# Fitting an antibody to a TlpA disulfide reductase

This site on the TlpA family protein disulfide reductase from Bacteroides intestinalis poses a mixed chemical problem. A tryptophan and several aliphatic residues lie among glutamates, lysines and arginines, so a binder has to cover greasy surface without stranding charges away from water.

Target sequence: MLKNNRFITKLLSVQEGSNFVDSKVELPDSTKVYLSDYIGKGHYVLVNIWASWCGACIAELPEIRNAGEKYASKNLKLLSISIDRDRKNWEKALKRLGLPWTQVLADYSFVNSYGINKIPVLMLISPDGIILKRNFSIEDLNRLFQNRKA

Starting antibody Fv: VH: EVQLVESGAEVKKPGASVKVSCKASGYTSTNSLIHWVRQAPGQRLEWMGWIKKSKSKKKYSQKFQDRVTITRDTSASTAYMELSSLRSEDTAIYYCAREENIIRPERGRTNGAKIIYWGQGTLVTVSS VL: QSALTQPASVSGSPGQSITISCTGTSSDVEDLDYVSWFQQHPGKAPKLMLYDVSVRPSGVSSRFSGSKSGNTASLTISGLQAEDEADYYCSSFHIDIGYVFGGGTKLTVL

A model of the two together, with the target as the first chain:
């Protein structure tokens, strides 16, 4: 059973309306970067949090790709954050899936900072780094962006 | 805790259709998959298809793609599987299954855990 | 024909270890990095015992372990108990194909 008190405390620190919490992550070539290299840079970011072992996460990827293509003109970029423990499994999955947007691997500190207790997770982050939505679907994203003017 | 409750047993004649429902109780993730799997008496499990909890994406097994329709009602947390042109070979227990992918951080590690919740199964009998 | 091949049956005595194999039969399923194992007792829904080759969900005994070599995944049950008598299915998930189940293996505890 998951220990809820630690996760509840972390969730309160990264709720909707809060600034994103920066975290060190790795690129597929093992280069170490920060989430702030991709978030808070003047565009919306759709963040998907996934793992190579998560069937529901993988099944969502085509919709994420389509959303990135559809809403690029509305200043949306994609960022996939894997929480795989085994880097080799993540790398194999990337090779098979052919995902042409930024892919990073996060560790325990990211999971803890964001209070991630289930995947898949989608987050929408504003151009200045404010967490706008958590725990929503691609249909929810479509409703948000279909009503927006560029 | 998630519980999946399927609709009751059905008796159908050859050529008819059957529609089985699967309702999730408790709060559930909007991005999970719901699978349909059947098992004829004494036979192996057969995957029929999945639908995302969001209603626009689904995938069907090649064996069933011409006869199966999987849908969901977004407001009722309910998925449906409809199988048409029933034959006696379609006599089986029909299960829905829901995948949950939980994360349990332990001592600086990210431990993933997959849990699959299953409905109780719906017996569909096709007889003349 | 299933793309995942399992023996039809295996047997063992209480306290022994047994292994059930699951072999990919085409190049599209030879990579079993995502294999799962399900246990099914008569009249009951399947239960997930292992996923990602060797990862046990919460509540699954450490007597159940998994491994992979090439295109063959293996489920090993150590310290065999009467309650382990069941059907066992390997399975993999592929986005383009869906789930692929093996034919199942009946385990008999003697």
């Amino acid at each position: 059973m998951l220990k809820n008190n630690r996760f509840i405390t972390k969730l309160l620190s990264v709720q909707e309306g809060s600034n994103f919490v920066d975290s060190k992550v790795e690129l597929p070539d093992s280069t170490k970067v920060y989430l702030s290299d991709y978030i808070g840079k003047g565009h919306y970011v759709l963040v998907n949090i996934w793992a190579s072992w998560c069937g529901a996460c993988i099944a969502e990827l085509p919709e994420i790709r389509n959303a990135g293509e559809k809403y690029a003109s509305k200043n949306l970029k994609l960022l996939s954050i894997s929480i795989d423990r085994d880097r080799k499994n993540w790398e194999k999955a990337l090779k098979r899936l052919g995902l042409p947007w930024t892919q990073v691997l996060a560790d325990y500190s990211f999971v803890n900072s964001y209070g991630i207790n289930k995947i898949p997770v989608l987050m929408l982050i504003s151009p200045d780094g404010i967490i706008l939505k958590r725990n929503f679907s691609i249909e929810d994203l479509n409703r948000l962006f279909q009503n927006r003017k560029a | 805790e998630v519980q999946l409750v399927e609709s009751g047993a059905e008796v159908k004649k050859p050529g008819a259709s059957v529609k089985v429902s699967c309702k999730a109780s408790g709060y559930t993730s909007t991005n999970s998959l719901i699978h349909w799997v059947r098992q004829a008496p004494g036979q192996r499990l057969e995957w029929m298809g999945w639908i995302k909890k969001s209603k626009s994406k689904k995938k069907y097994s090649q064996k069933f793609q011409d006869r199966v329709t999987i849908t969901r009602d977004t407001s009722a947390s309910t998925a449906y599987m409809e199988l048409s042109s029933l034959r006696s070979e379609d006599t089986a227990i029909y299960y829905c299954a829901r995948e949950e992918n939980i994360i349990r951080p332990e001592r600086g590690r990210t431990n993933g855990a997959k849990i699959i919740y299953w409905g109780q199964g719906t017996l569909v009998t096709v007889s003349s | 024909q299933s793309a995942l091949t399992q023996p039809a049956s295996v047997s063992g005595s209480p306290g022994q270890s047994i292994t059930i194999s699951c072999t990919g039969t085409s190049s599209d399923v030879e990579d079993l990095d995502y294999v799962s194992w399900f246990q099914q007792h008569p009249g009951k829904a399947p239960k997930l015992m292992l996923y990602d080759v060797s990862v046990r969900p919460s509540g699954v005994s450490s007597r159940f372990s998994g491994s992979k070599s090439g295109n063959t995944a293996s489920l090993t049950i150590s310290g065999l108990q009467a309650e382990d008598e069941a059907d066992y299915y390997c399975s993999s998930f592929h986005i383009d194909i869906g789930y692929v189940f093996g034919g199942g293996t009946k385990l008999t505890v003697l």

All structures and effects on binding here are computed predictions, not laboratory measurements. Numbering runs sequentially along each chain. Each mutant is compared with the reference, the best design so far.

## Heavy-chain CDR-H2 and CDR-H3

Introduced together, heavy-chain serine 54 to valine and isoleucine 103 to phenylalanine give a far lower predicted affinity. In the reference, Ser54 hydrogen-bonds to target Glu139, while Ile103 nestles among target Trp53, Ile83, Ile116 and Ile119. A ring may be too bulky there, but the mutant cannot be placed reliably enough to tell.

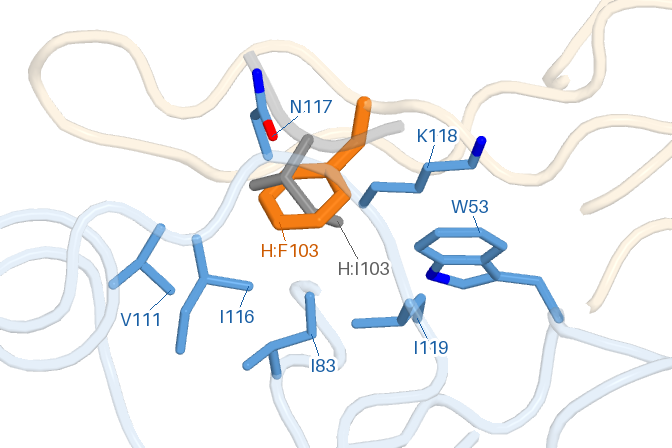
Heavy-chain isoleucine 103 to phenylalanine, old side chain gray and new orange, with target residues including Trp53, Ile83 and Ile119 in blue. Only one of the repeated predictions is pictured each time, with dashes for its possible hydrogen bonds; the text follows the consensus of the predictions, so the two can differ.

Once heavy-chain isoleucine 102 to leucine and isoleucine 103 to valine are made, the binder is predicted to grip more tightly. Leu102 still rests against target Lys118. Val103 trades contact with target Trp53 for Lys118 and keeps the backbone hydrogen bond to target Asn117, suggesting a better fit with the same chemistry. Both edits carry forward.

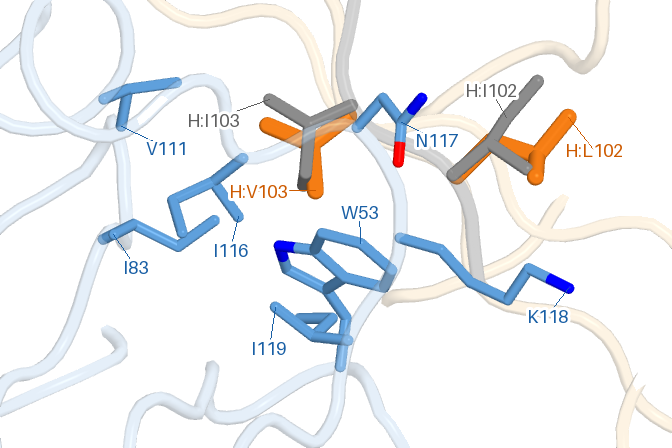
Heavy-chain isoleucine 102 to leucine and isoleucine 103 to valine, near target Asn117, Lys118 and Ile119.

Owing to heavy-chain lysine 52 to tyrosine and asparagine 111 to proline, the modelled complex strengthens greatly. Lys52 forms salt bridges with target Glu60 and Glu63, whereas the tyrosine lies against target Ala56, Glu60 and Pro120. Pro111 replaces a hydrogen bond to target Arg85 with packing on Arg85 and Trp53. The binder also shifts, and heavy-chain Lys53 now pairs with target Glu60. Broader packing may explain the gain, and this mutant becomes the reference.

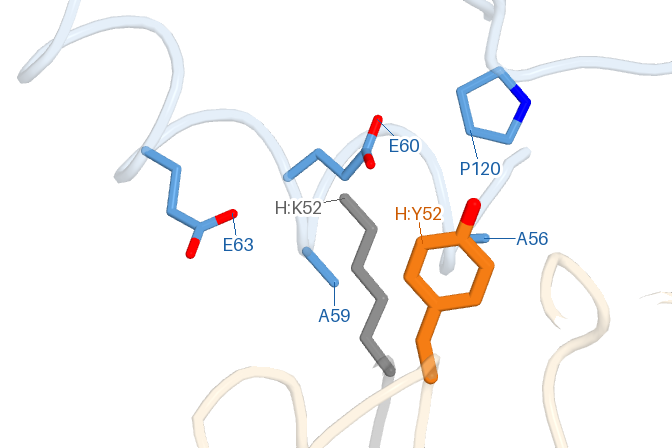
Heavy-chain lysine 52 to tyrosine, near target Ala56, Glu60, Glu63 and Pro120.

For the mutant with heavy-chain arginine 104 to threonine and alanine 113 to aspartate, predicted binding strength shrinks sharply. Thr104 makes a backbone hydrogen bond to target Tyr108 but gives up arginine's hold on target Ile116 and Asn117. Asp113 loses alanine's contact with target Trp53, plausibly a poor neighbour for a carboxylate. Neither edit is kept.

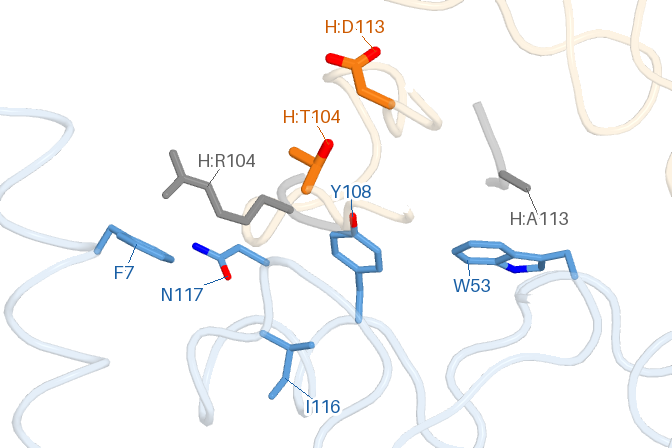
Heavy-chain arginine 104 to threonine and alanine 113 to aspartate, near target Trp53, Tyr108 and Asn117.

## Both chains around target Trp53 and Lys118

Once heavy-chain leucine 33 to isoleucine and light-chain tyrosine 34 to leucine are made, the predicted interaction is undermined. Ile33 still covers target Gly55 and Ala56. In CDR-L1, Tyr34 spans target Ser52, Trp53 and Asn89, but leucine reaches only Trp53, the likelier source of the loss. The reference stands.

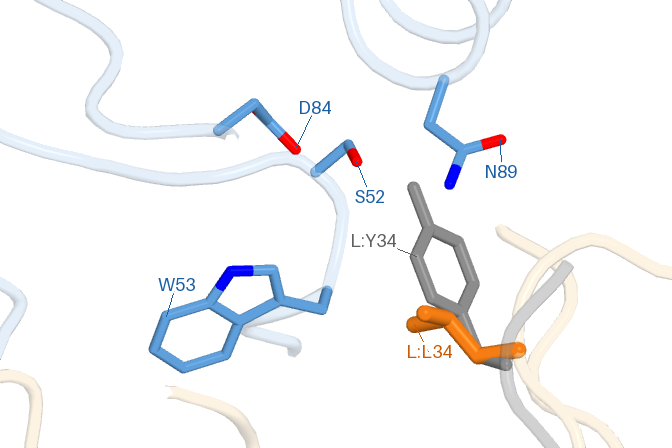
Light-chain tyrosine 34 to leucine, near target Ser52, Trp53 and Asn89.

Combining heavy-chain leucine 102 to proline with light-chain phenylalanine 93 to valine strongly destabilizes the modelled complex. Pro102 lets go of target Lys118, and the smaller Val93 in CDR-L3 keeps target Trp53 but loses Ile58. Light-chain salt bridges to target Lys92 also disappear. Both edits are dropped.

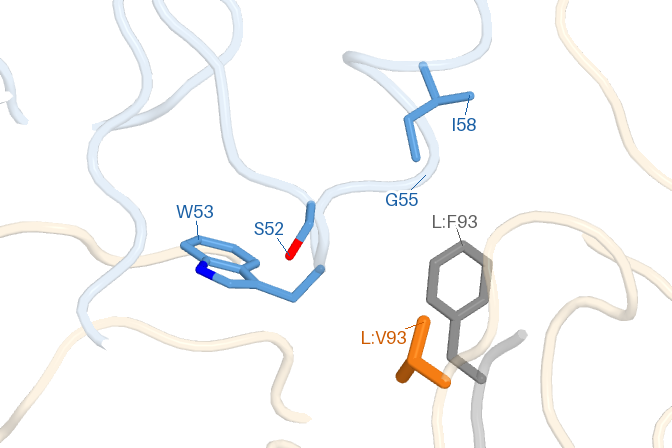
Light-chain phenylalanine 93 to valine, near target Trp53 and Ile58.

Introduced into the binder, heavy-chain tyrosine 52 to serine and alanine 113 to leucine severely compromise predicted affinity. Serine only grazes target Ala59, giving up the surface that tyrosine covers. Leu113, though larger than alanine, makes less contact with target Trp53. The reference is unchanged.

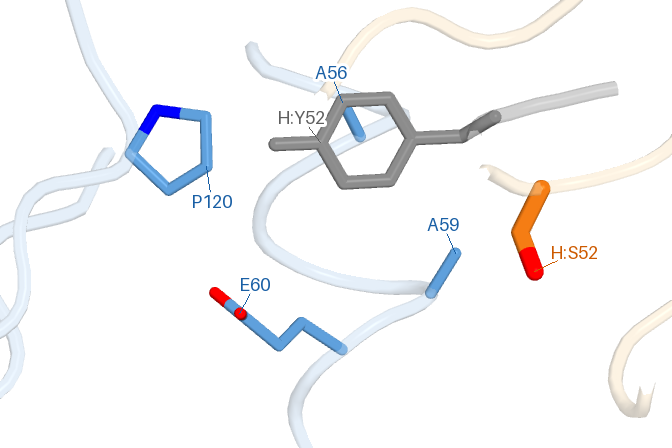
Heavy-chain tyrosine 52 to serine, near target Ala56, Ala59, Glu60 and Pro120.

With heavy-chain leucine 102 to glutamine and light-chain aspartate 96 to tyrosine, the binder is expected to grip more loosely. Polar Gln102 merely brushes target Lys118, whose long hydrocarbon stem may prefer leucine. Tyr96 swaps a salt bridge with target Arg96 for a hydrogen bond to its backbone. Neither edit stays.

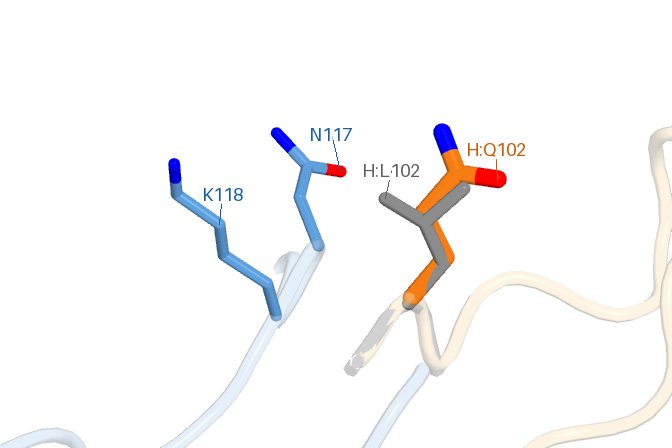
Heavy-chain leucine 102 to glutamine, near target Asn117 and Lys118.

Owing to heavy-chain leucine 102 to histidine and light-chain glutamate 30 to tyrosine, the modelled complex weakens. Light-chain position 30 has no lasting contact before or after, so suspicion falls on His102, which loses the packing against target Lys118. The pair is discarded.

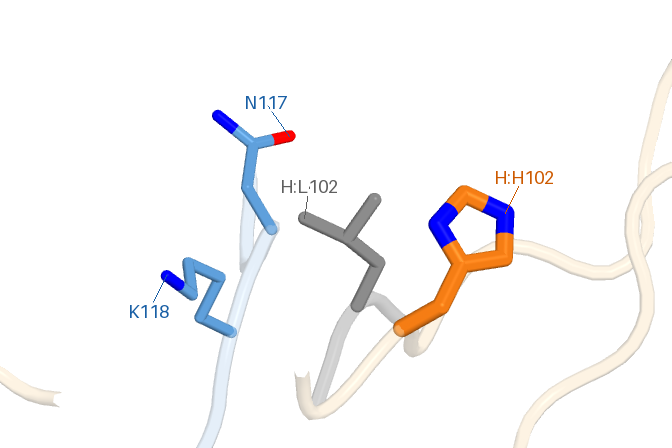
Heavy-chain leucine 102 to histidine, near target Asn117 and Lys118.

For heavy-chain glycine 112 to serine with light-chain phenylalanine 93 to tryptophan, computed binding strength falls steeply. Position 112 only skims target Trp53 either way. Trp93 keeps target Trp53 but exchanges Ile58 for Gly55, and heavy-chain Tyr52 comes off target Pro120, so the larger ring may unsettle neighbouring loops. The reference holds.

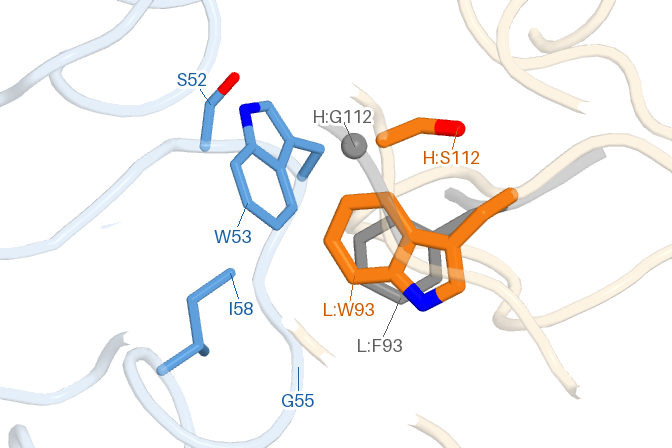
Light-chain phenylalanine 93 to tryptophan and heavy-chain glycine 112 to serine, near target Trp53, Gly55 and Ile58.

Once heavy-chain glutamate 99 to aspartate and leucine 102 to phenylalanine are made, the predicted interaction is roughly preserved. Asp99 loses only a faint touch on target Gly55, and Phe102 leans on target Lys118 as leucine does, consistent with a preference for nonpolar side chains. The edits are not adopted.

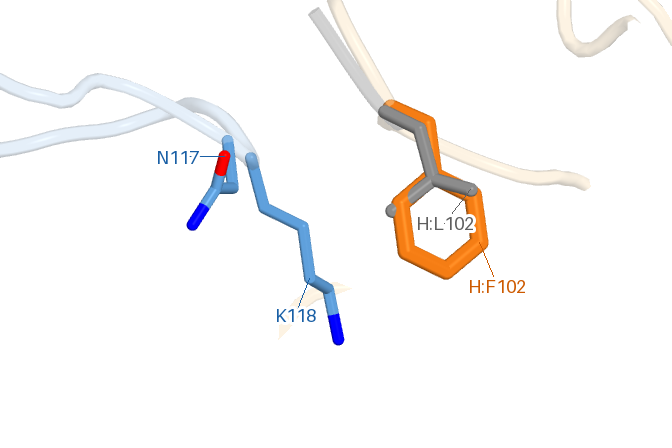
Heavy-chain leucine 102 to phenylalanine, near target Asn117 and Lys118.

Pairing light-chain tyrosine 34 to phenylalanine with light-chain aspartate 96 to isoleucine stabilizes the modelled complex. Phe34 loses the hydrogen bond to target Ser52 but still covers Ser52, Trp53 and Asn89. Ile96 lies against target Arg96 without the salt bridge. Those polar bonds may not repay the cost of shedding water, though new hydrogen bonds from heavy-chain Ser56, Asn101 and Arg104 could also contribute. This mutant becomes the reference.

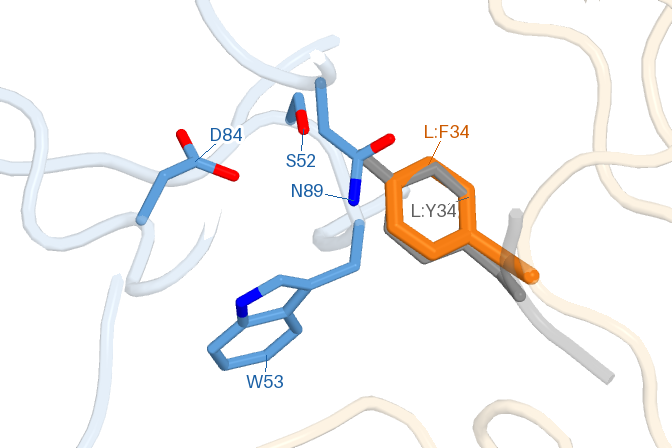
Light-chain tyrosine 34 to phenylalanine, near target Ser52, Trp53 and Asn89.

## The rim and the aromatic contacts

Introduced together, heavy-chain arginine 107 to isoleucine and arginine 109 to aspartate leave predicted affinity about the same. Neither CDR-H3 position steadily touches the target before or after, which may be why so large a change in charge is tolerated. The arginines stay.

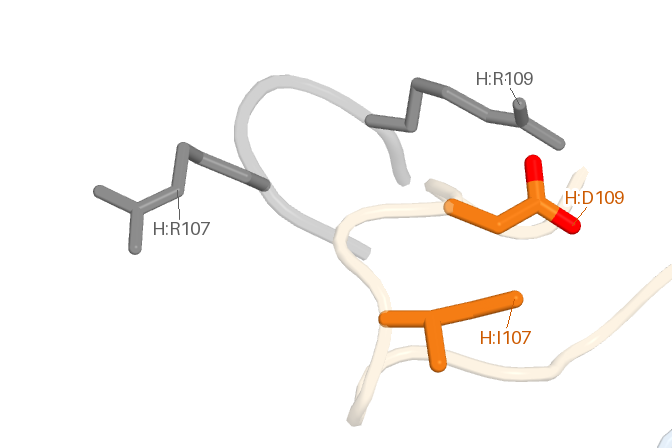
Heavy-chain arginine 107 to isoleucine and arginine 109 to aspartate, with the old binder laid onto the new pose and no target residue close enough to draw.

After heavy-chain tyrosine 52 to aspartate and serine 56 to glycine, the binder is predicted to hold on more loosely. Asp52 scarcely reaches target Ala56 and brings negative charge toward an acidic helix, while Gly56 loses serine's hydrogen bond to target Glu63. Both edits are set aside.

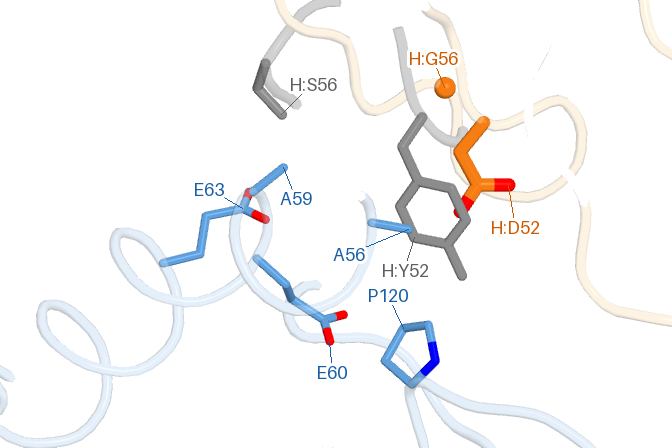
Heavy-chain tyrosine 52 to aspartate and serine 56 to glycine, near target Ala56, Glu60 and Glu63.

Owing to heavy-chain tyrosine 52 to lysine and light-chain phenylalanine 93 to glutamine, the modelled complex weakens greatly. In a shifted pose, Lys52 regains its salt bridges to target Glu60 and Glu63, and Gln93 leaves target Trp53 to hydrogen-bond with the backbone of Gly55. The polar contacts apparently cannot replace the rings, which are retained.

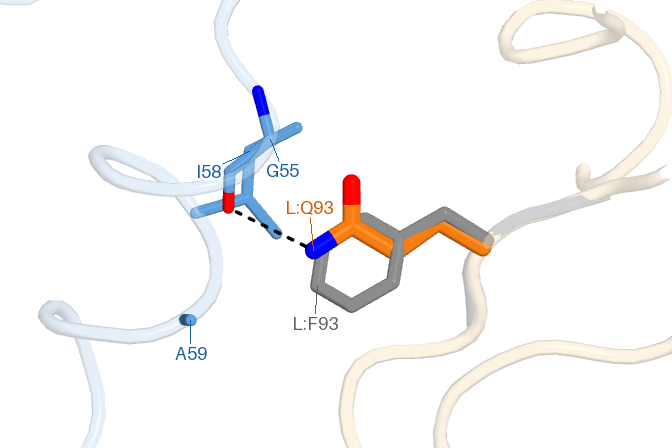
Light-chain phenylalanine 93 to glutamine, near target Gly55, Ile58 and Ala59, with the old binder laid onto the new pose.

For the mutant with heavy-chain asparagine 31 to aspartate and serine 54 to aspartate, predicted binding strength persists. Neither original residue has a steady contact. Asp31 gains a salt bridge to target Lys118, while Asp54 sits near the like charges of target Glu63 and Glu139, so the effects may cancel. The reference remains.

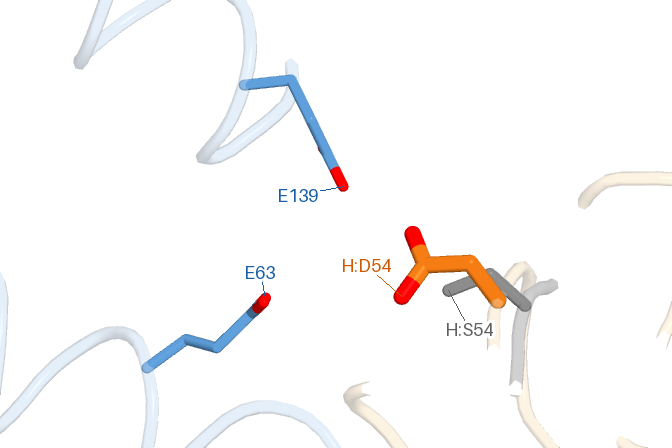
Heavy-chain serine 54 to aspartate, near target Glu63 and Glu139.

Once heavy-chain serine 29 to valine and light-chain phenylalanine 34 to histidine are made, the computed interaction is essentially preserved. Position 29 stays clear of the target. His34 covers target Ser52, Trp53 and Asn89 as phenylalanine does and adds a hydrogen bond to Ser52, suggesting that a flat ring matters more than its polarity. Neither edit is carried forward.

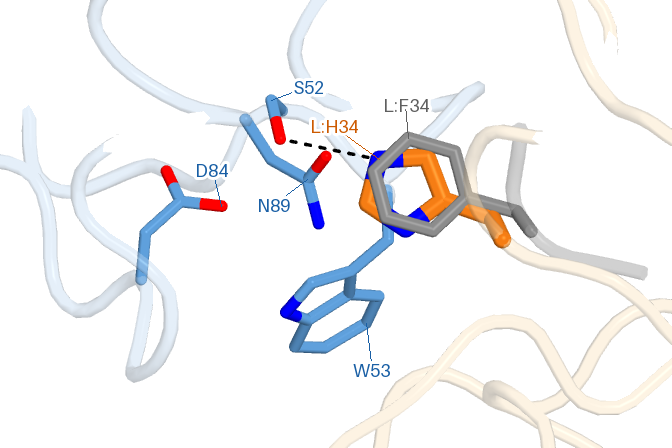
Light-chain phenylalanine 34 to histidine, near target Ser52, Trp53 and Asn89.

## The whole interface

The best design, predicted to bind far better than the start and with a confidently modelled interface, carries heavy-chain Tyr52, Leu102, Val103 and Pro111 with light-chain Phe34 and Ile96.

Final sequence: VH: EVQLVESGAEVKKPGASVKVSCKASGYTSTNSLIHWVRQAPGQRLEWMGWIYKSKSKKKYSQKFQDRVTITRDTSASTAYMELSSLRSEDTAIYYCAREENLVRPERGRTPGAKIIYWGQGTLVTVSS VL: QSALTQPASVSGSPGQSITISCTGTSSDVEDLDFVSWFQQHPGKAPKLMLYDVSVRPSGVSSRFSGSKSGNTASLTISGLQAEDEADYYCSSFHIIIGYVFGGGTKLTVL

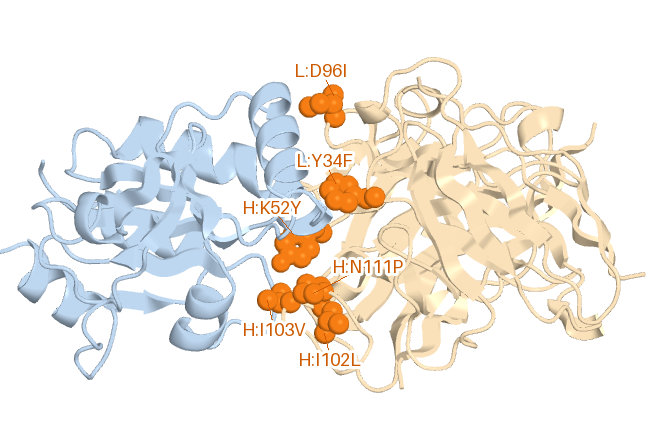
The final complex, target pale blue and binder pale orange, with side chains that differ from the start as orange spheres.

Because the edits come in pairs, preferences at single positions are inferences. The predictions favor rings on the target's surface from Ser52 to Glu60: tyrosine at heavy-chain 52, phenylalanine at light-chain 93, and phenylalanine or a similar ring at light-chain 34. Along the target's Ile116 to Ile119 loop, they favor a nonpolar heavy-chain 102 that reaches target Lys118, a compact aliphatic residue at 103 and arginine at 104. Heavy-chain Pro111 and Ala113 supply close packing on target Arg85 and Trp53, as light-chain Ile96 does on target Arg96.

The predictions disfavor trading those rings for small or charged side chains, placing polar residues or proline at heavy-chain 102, and adding bulk at heavy-chain 103, heavy-chain 113 or light-chain 93. The charge edits tried at the heavy-chain rim bring no predicted gain.